# An antibody against the helical face of ribosomal protein uL29

Let's begin with the surface our antibody covers. It is mostly helical and rich in arginine and lysine, with a tryptophan, some aliphatic side chains and a short loop alongside. It belongs to the large ribosomal subunit protein uL29 from Chloroflexota.

Here is the target: MAGNMSEIRRMTDDEIRKAIDDAKRELFNLRFQWSSGQLEDSTRMRKIRKNIARYLTVLRERELAAAVVQEESNAE

And here is the starting antibody Fv: VH: QVQLKESGPGLVAPSQSLSITCTVSGLSLKRFKINWVRQPPGKGLEWLGMIDGKGETTYNSTLKSRLSISKDNSKSQIFLKMNSLQTIDDARYYCVRQDPFGDTLDYWGQGTLVTVSA VL: QAVVTQESALTTSPGETVTLTCRSSTGAVTAVNFPNWVQEKPDHLFTGLIGAMGSRAPGVPARFSGSLIGDKAALTITGAQTEDEAIYFCALEYNDRWVFGGGTKLTVL

Backbone model:
Amino acid sequence: MAGNMSEIRRMTDDEIRKAIDDAKRELFNLRFQWSSGQLEDSTRMRKIRKNIARYLTVLRERELAAAVVQEESNAE
Amino acid sequence: QVQLKESGPGLVAPSQSLSITCTVSGLSLKRFKINWVRQPPGKGLEWLGMIDGKGETTYNSTLKSRLSISKDNSKSQIFLKMNSLQTIDDARYYCVRQDPFGDTLDYWGQGTLVTVSA
Amino acid sequence: QAVVTQESALTTSPGETVTLTCRSSTGAVTAVNFPNWVQEKPDHLFTGLIGAMGSRAPGVPARFSGSLIGDKAALTITGAQTEDEAIYFCALEYNDRWVFGGGTKLTVL
């Protein structure tokens, strides 16, 4: 669990965005299987959604950090 | 058509136990999480706990010593038991489906009113 | 224990855009909290509107959208209608447990 965030924080923004796209594609396929009755257990869908949320959190933290740096530069 | 309906005792004496049954139709309990939520008169919502498709439970930390959630998949029923009721437990009690597509608390029962009175 | 805070009341008019917000006492609301929005109409009629990542529940009108704005979750009603007059609750998930906000009474005049 804790190692998953550490791994994500070592990724570049482009790597994270690709991982999000890949995860969304897998989630779409699982949703289809679940809706058609082929998949009974939804645990995998929730796990993927949690991972997407973690990826988004790291991207948001980086966006906020970049905004602070820009404001500090402008104030000098 | 998804429906949830709560059935409870209405009136409970202080210090006694509450038992509420949620009967569902239009869904399989093996495929959805069911949550219990209550609303005291004139107040907001308080989450009580959840049972998942596999039968595993999670409870509100402050109430867990008094709560038990179970289910019978074959009867499409979920059960809430709460011990040691006091007047602060007066509320309308709801069972709520959690949809795995968005972890959405989407379908709510009509709720059942429980009053703790001598 | 996390506390989830919402505006107590908001007023809008038919056709206007209104935004309701949902704040967490533990810090910024993020996607890991799976923000949910639930509508209460008389008498005790609850309907889920929005789930995690802004997903709309089946049958919910497209004028309802969920998002993260700044450090809060937000429900935006684009082109409010008189039937949207209701109480709106947000719920945030922490460690597999839900915490509800106090609810926002929306009046549409």

Every structure and outcome I describe is a computational prediction, untested at the bench. Numbering runs sequentially along each chain rather than following an antibody scheme. A script picks the edits, and each mutant is built on and compared with the best design so far, the current lead.

## Around the target's Arg46 and Arg49

Our first mutant combines heavy-chain D103G in CDR-H3 with light-chain F34H in CDR-L1, and it is predicted to be strongly deleterious. Originally, heavy-chain Asp103 forms salt bridges with the target's Arg46 and Arg49, while light-chain Phe34 rests against its Arg49 and Lys50. The model cannot place the mutant reliably, and we cannot apportion blame between the edits.

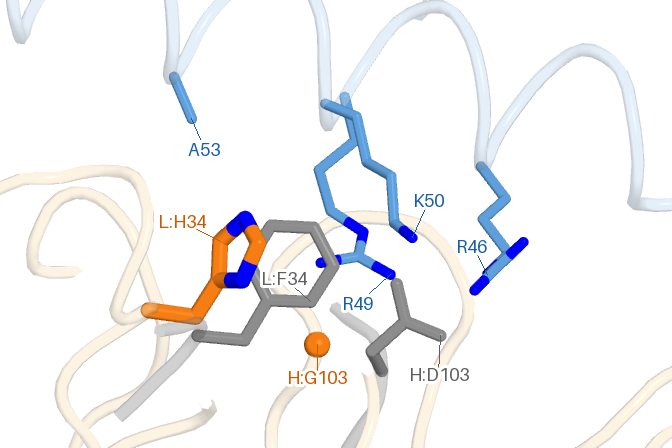
Light-chain F34H and heavy-chain D103G, with old side chains in gray, new ones in orange, and target Arg46, Arg49, Lys50 and Ala53 in blue. In every panel, a dashed line is a polar contact in that particular model; the description keeps to bonds found in a majority of the models.

Next door, heavy-chain G102D is expected to reduce affinity. Like the glycine, the aspartate only grazes the target's Arg49, while heavy-chain Lys30 and light-chain Met53 lose packing elsewhere. Simply putting an acid near an arginine is apparently not enough.

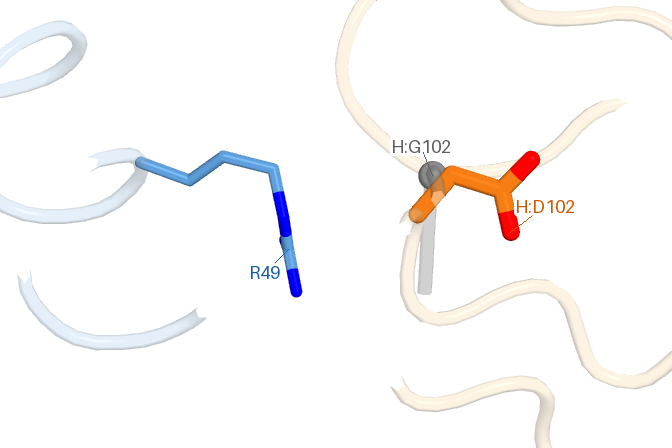
Heavy-chain G102D beside target Arg49.

Light-chain D96Q, in CDR-L3, leaves the antibody less likely to bind, by the model. The aspartate's salt bridge with the target's Arg46 dwindles to a glancing contact, presumably because glutamine is polar but uncharged.

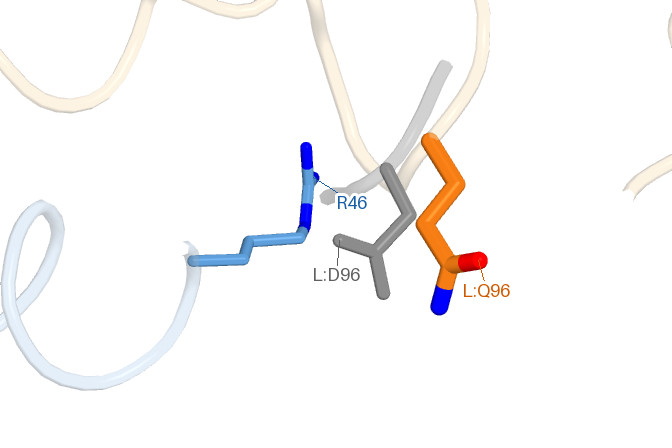
Light-chain D96Q beside target Arg46.

## The target's Trp34 and the helix through Ala53

Now take heavy-chain R31Y in CDR-H1 together with light-chain M53L in CDR-L2. The pair is predicted to be beneficial. The tyrosine still lies against the target's Trp34, although the arginine's hydrogen bond to that residue's backbone is gone. The leucine, like the methionine, covers the target's Arg49, Ile52 and Ala53, and the backbone of light-chain Gly70 gains a hydrogen bond to its Arg60. Both new side chains plausibly suit nonpolar surfaces, but neither is tested alone. We carry both forward in the current lead.

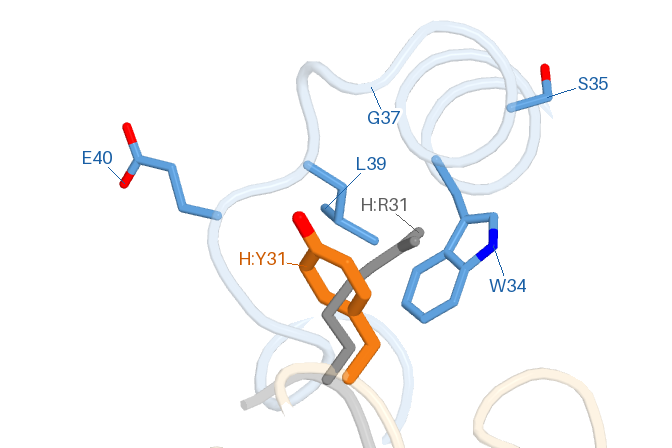
Heavy-chain R31Y near target Trp34, Leu39 and Glu40.

With heavy-chain Q98R, in CDR-H3, we expect reduced affinity. The glutamine brushes the target's Arg46, whereas the arginine finds no lasting partner, and heavy-chain Asp103 loses its salt bridge to the target's Arg49. Extra positive charge may disturb the pairing in this basic neighborhood.

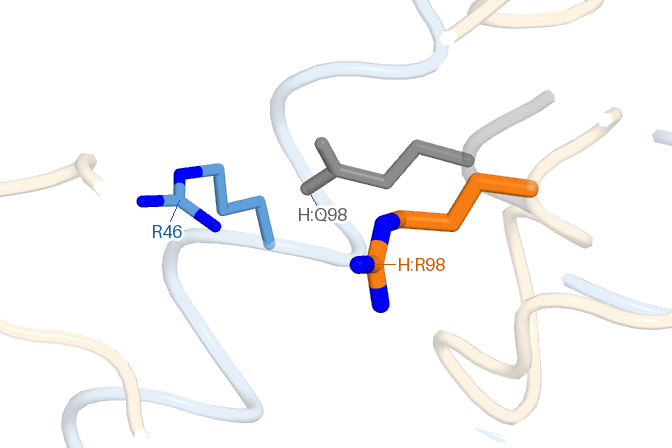
Heavy-chain Q98R near target Arg46.

The mutant carrying light-chain L53I and D96L is far less likely to bind, by the model. It has no dependable bound structure. One edit reshapes the side chain against the target's Ile52 and Ala53, and the other removes a charge partner for its Arg46. Either could matter.

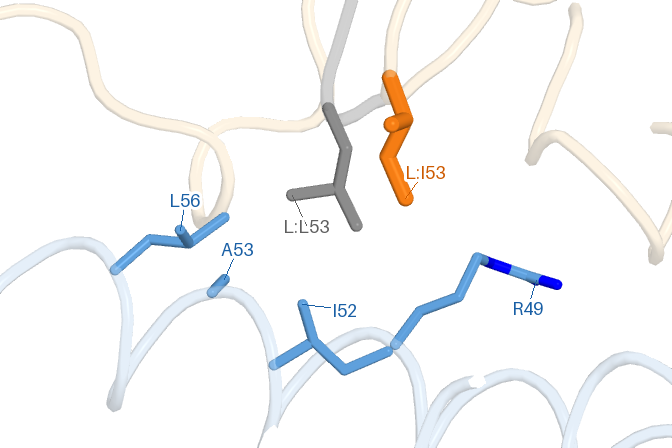
Light-chain L53I with target Arg49, Ile52, Ala53 and Leu56.

What about light-chain L53W? It is predicted to be strongly deleterious, again without a reliable placement. Methionine and leucine both fit against this helix, so I suspect that tryptophan is too bulky.

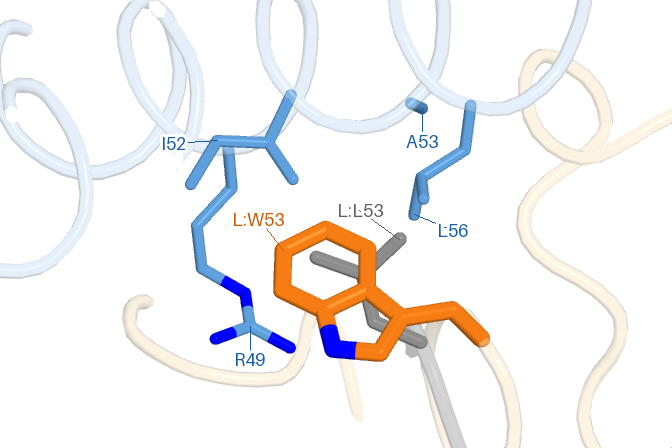
Light-chain L53W with target Arg49, Ile52, Ala53 and Leu56.

## The target's basic patch: Arg46, Arg49 and Lys50

Light-chain F34L is expected to reduce affinity sharply. The phenylalanine lies along the target's Arg49 and Lys50, and with leucine no convincing complex emerges. A flat aromatic ring can accommodate long, cationic side chains in a way that leucine probably cannot.

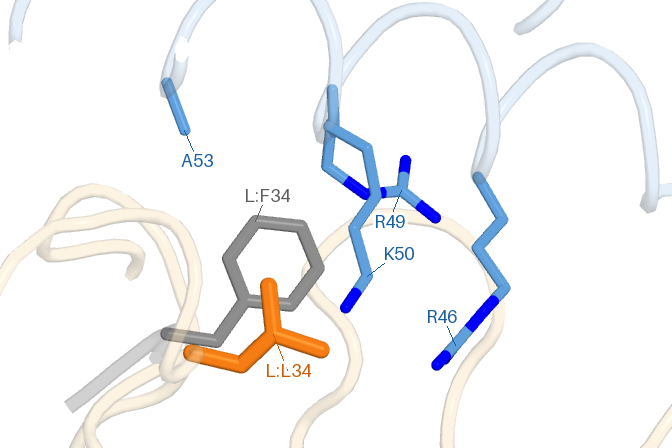
Light-chain F34L among target Arg46, Arg49, Lys50 and Ala53.

For heavy-chain D103N, the model makes binding much less likely. The aspartate bridges the target's Arg46 and Arg49, while the mutant cannot be positioned with confidence. Asparagine has nearly the same shape, which points to charge as the missing ingredient.

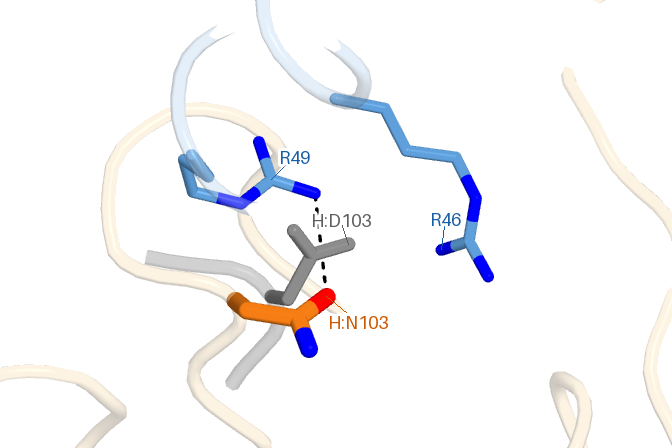
Heavy-chain D103N facing target Arg46 and Arg49.

Then comes light-chain D96G, predicted to be highly deleterious. Glycine hardly reaches the target's Arg46, and the salt bridge disappears. Together with the glutamine result, this suggests that the position needs its negative charge.

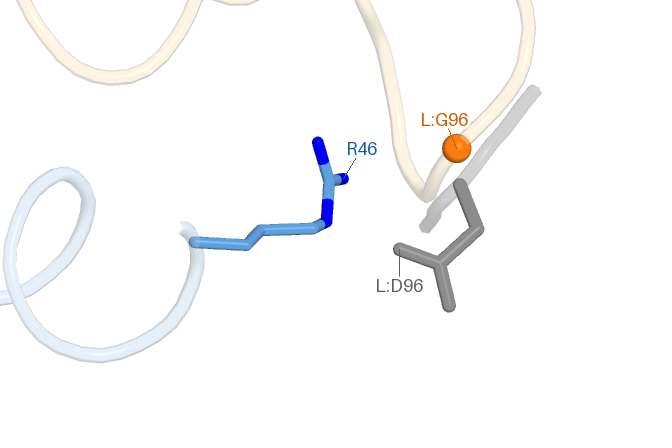
Light-chain D96G beside target Arg46.

## The tip of CDR-H3 and its neighbors

Heavy-chain G102Y brings a large expected loss of affinity. The glycine scarcely meets the target's Arg49, and the tyrosine mutant yields no trustworthy complex, so contacts tell us little. Since aspartate also fares poorly, the loop may need glycine's small size or backbone freedom.

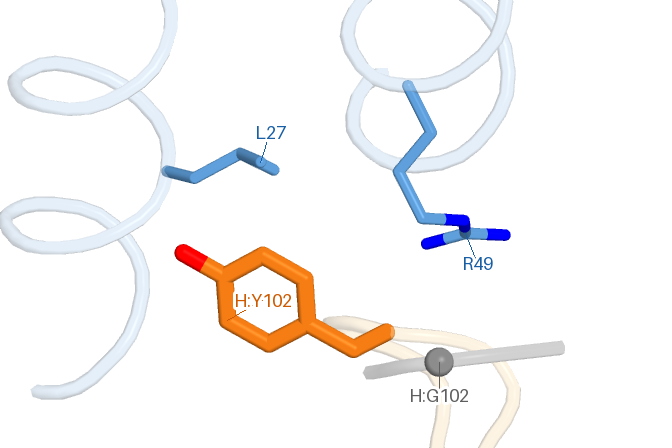
Heavy-chain G102Y near target Leu27 and Arg49.

Heavy-chain P100L is expected to enhance affinity. Leucine keeps the proline's packing against the target's Trp34 and Met45 and its backbone hydrogen bond to Arg49, but gives up Ser42. Meanwhile, heavy-chain Tyr31 gains packing and a hydrogen bond with the target's Leu39, and heavy-chain Lys54 meets its Thr43. Perhaps removing the rigid proline lets neighboring loops settle closer. This mutant becomes the current lead.

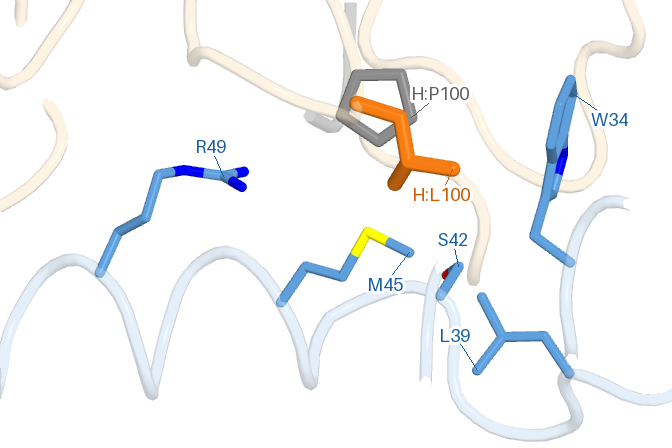
Heavy-chain P100L with target Trp34, Leu39, Ser42, Met45 and Arg49.

On this background, light-chain F34L comes up again, and it is predicted to be severely deleterious. The complex is once more uncertain, so the ring against the target's Arg49 and Lys50 still seems necessary.

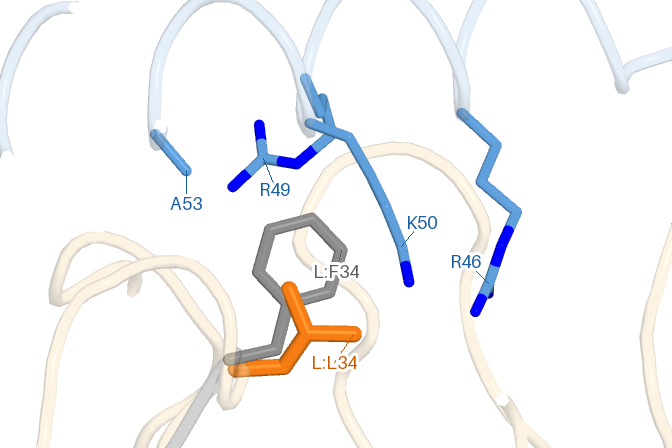
Light-chain F34L with target Arg46, Arg49, Lys50 and Ala53.

Pairing heavy-chain F32I in CDR-H1 with heavy-chain F101L in CDR-H3 makes binding far less likely, by the model. Both phenylalanines touch the target's Trp34. The isoleucine loses that contact, while the leucine holds on to the target's Arg31 and Trp34 but leaves Met45. Smaller side chains may cover this patch less well, though we cannot separate their effects.

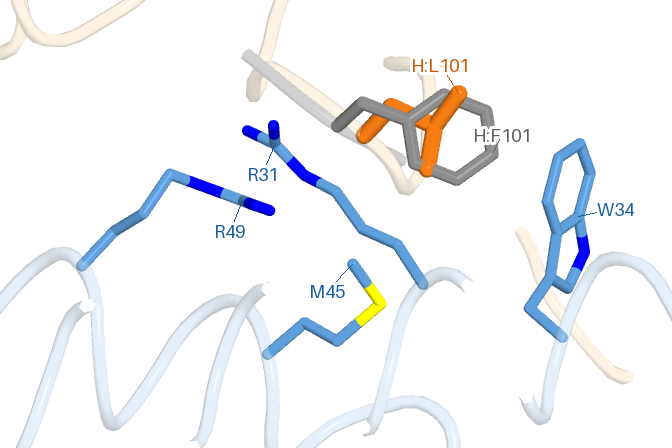
Heavy-chain F101L with target Arg31, Trp34, Met45 and Arg49.

## The charges facing the target's Arg46

Now consider heavy-chain K33I in CDR-H1 with light-chain E93D in CDR-L3. This mutant is more likely to bind, by the model. The lysine holds a positive charge near the target's Arg46, whereas the neutral isoleucine merely skims it. The aspartate, though shorter than glutamate, preserves the salt bridges to the target's Arg46 and Lys50. Relief of repulsion is plausible, but the shorter acid could contribute too. Both edits join the current lead.

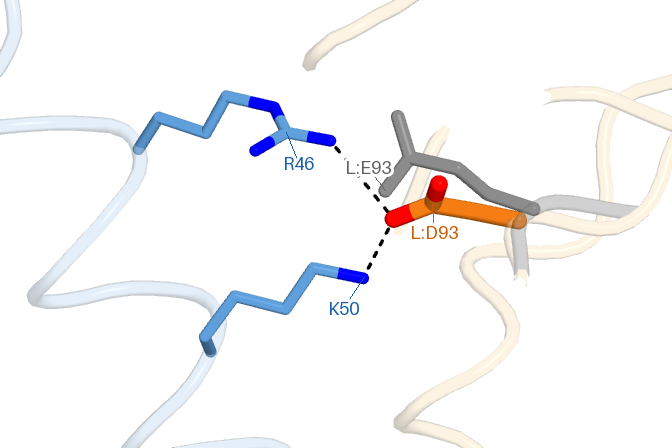
Light-chain E93D facing target Arg46 and Lys50.

In this new setting, heavy-chain D103N is expected to reduce affinity greatly. This time we can inspect the contacts: the salt bridges to the target's Arg46 and Arg49 vanish, leaving a faint touch on Arg49. Contacts gained elsewhere apparently do not compensate.

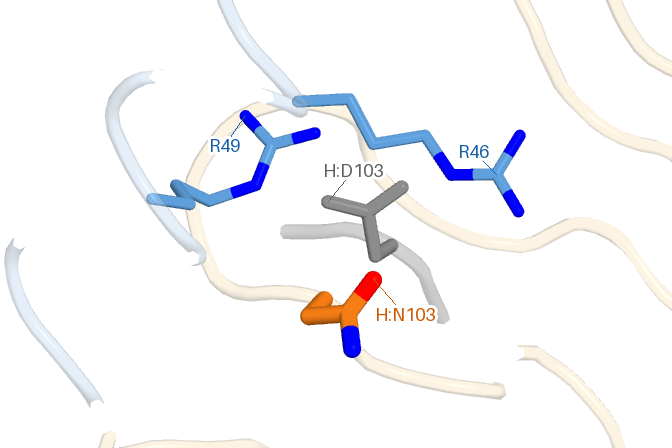
Heavy-chain D103N beside target Arg46 and Arg49.

## The whole interface

The best design carries heavy-chain R31Y, K33I and P100L with light-chain M53L and E93D. The model is confident in its interface and finds it far more likely to bind than the starting antibody.

Here is its sequence: VH: QVQLKESGPGLVAPSQSLSITCTVSGLSLKYFIINWVRQPPGKGLEWLGMIDGKGETTYNSTLKSRLSISKDNSKSQIFLKMNSLQTIDDARYYCVRQDLFGDTLDYWGQGTLVTVSA VL: QAVVTQESALTTSPGETVTLTCRSSTGAVTAVNFPNWVQEKPDHLFTGLIGALGSRAPGVPARFSGSLIGDKAALTITGAQTEDEAIYFCALDYNDRWVFGGGTKLTVL

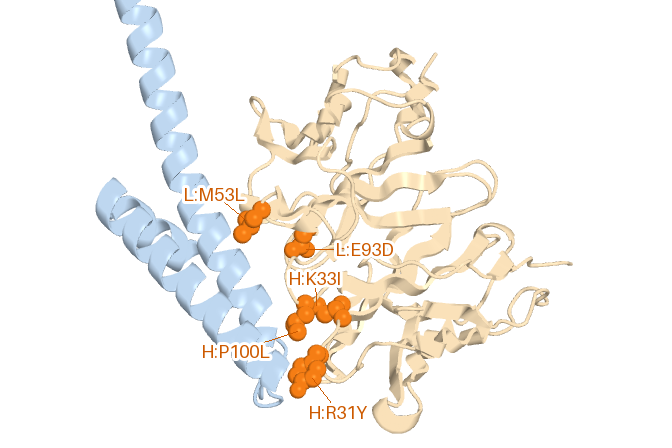
The final complex, with the target in pale blue, the antibody in pale orange, and side chains that differ from the start as orange spheres.

So what does this target want? Opposite its Arg46, Arg49 and Lys50, the predictions favor acids placed to form salt bridges, namely heavy-chain Asp103 and light-chain Asp93 and Asp96, together with the aromatic ring of light-chain Phe34.

Around the target's Trp34 and Met45, they favor substantial aromatic or aliphatic side chains: heavy-chain Tyr31, Leu100 and Phe101. Against its Ile52 and Ala53, they favor a medium-sized nonpolar residue such as light-chain Leu53.

They argue against neutralizing heavy-chain Asp103 or light-chain Asp96, adding positive charge near the target's Arg46, trading the interface phenylalanines for aliphatic residues, and putting tryptophan at light-chain position 53. They also favor keeping heavy-chain Gly102, however little of the target it touches.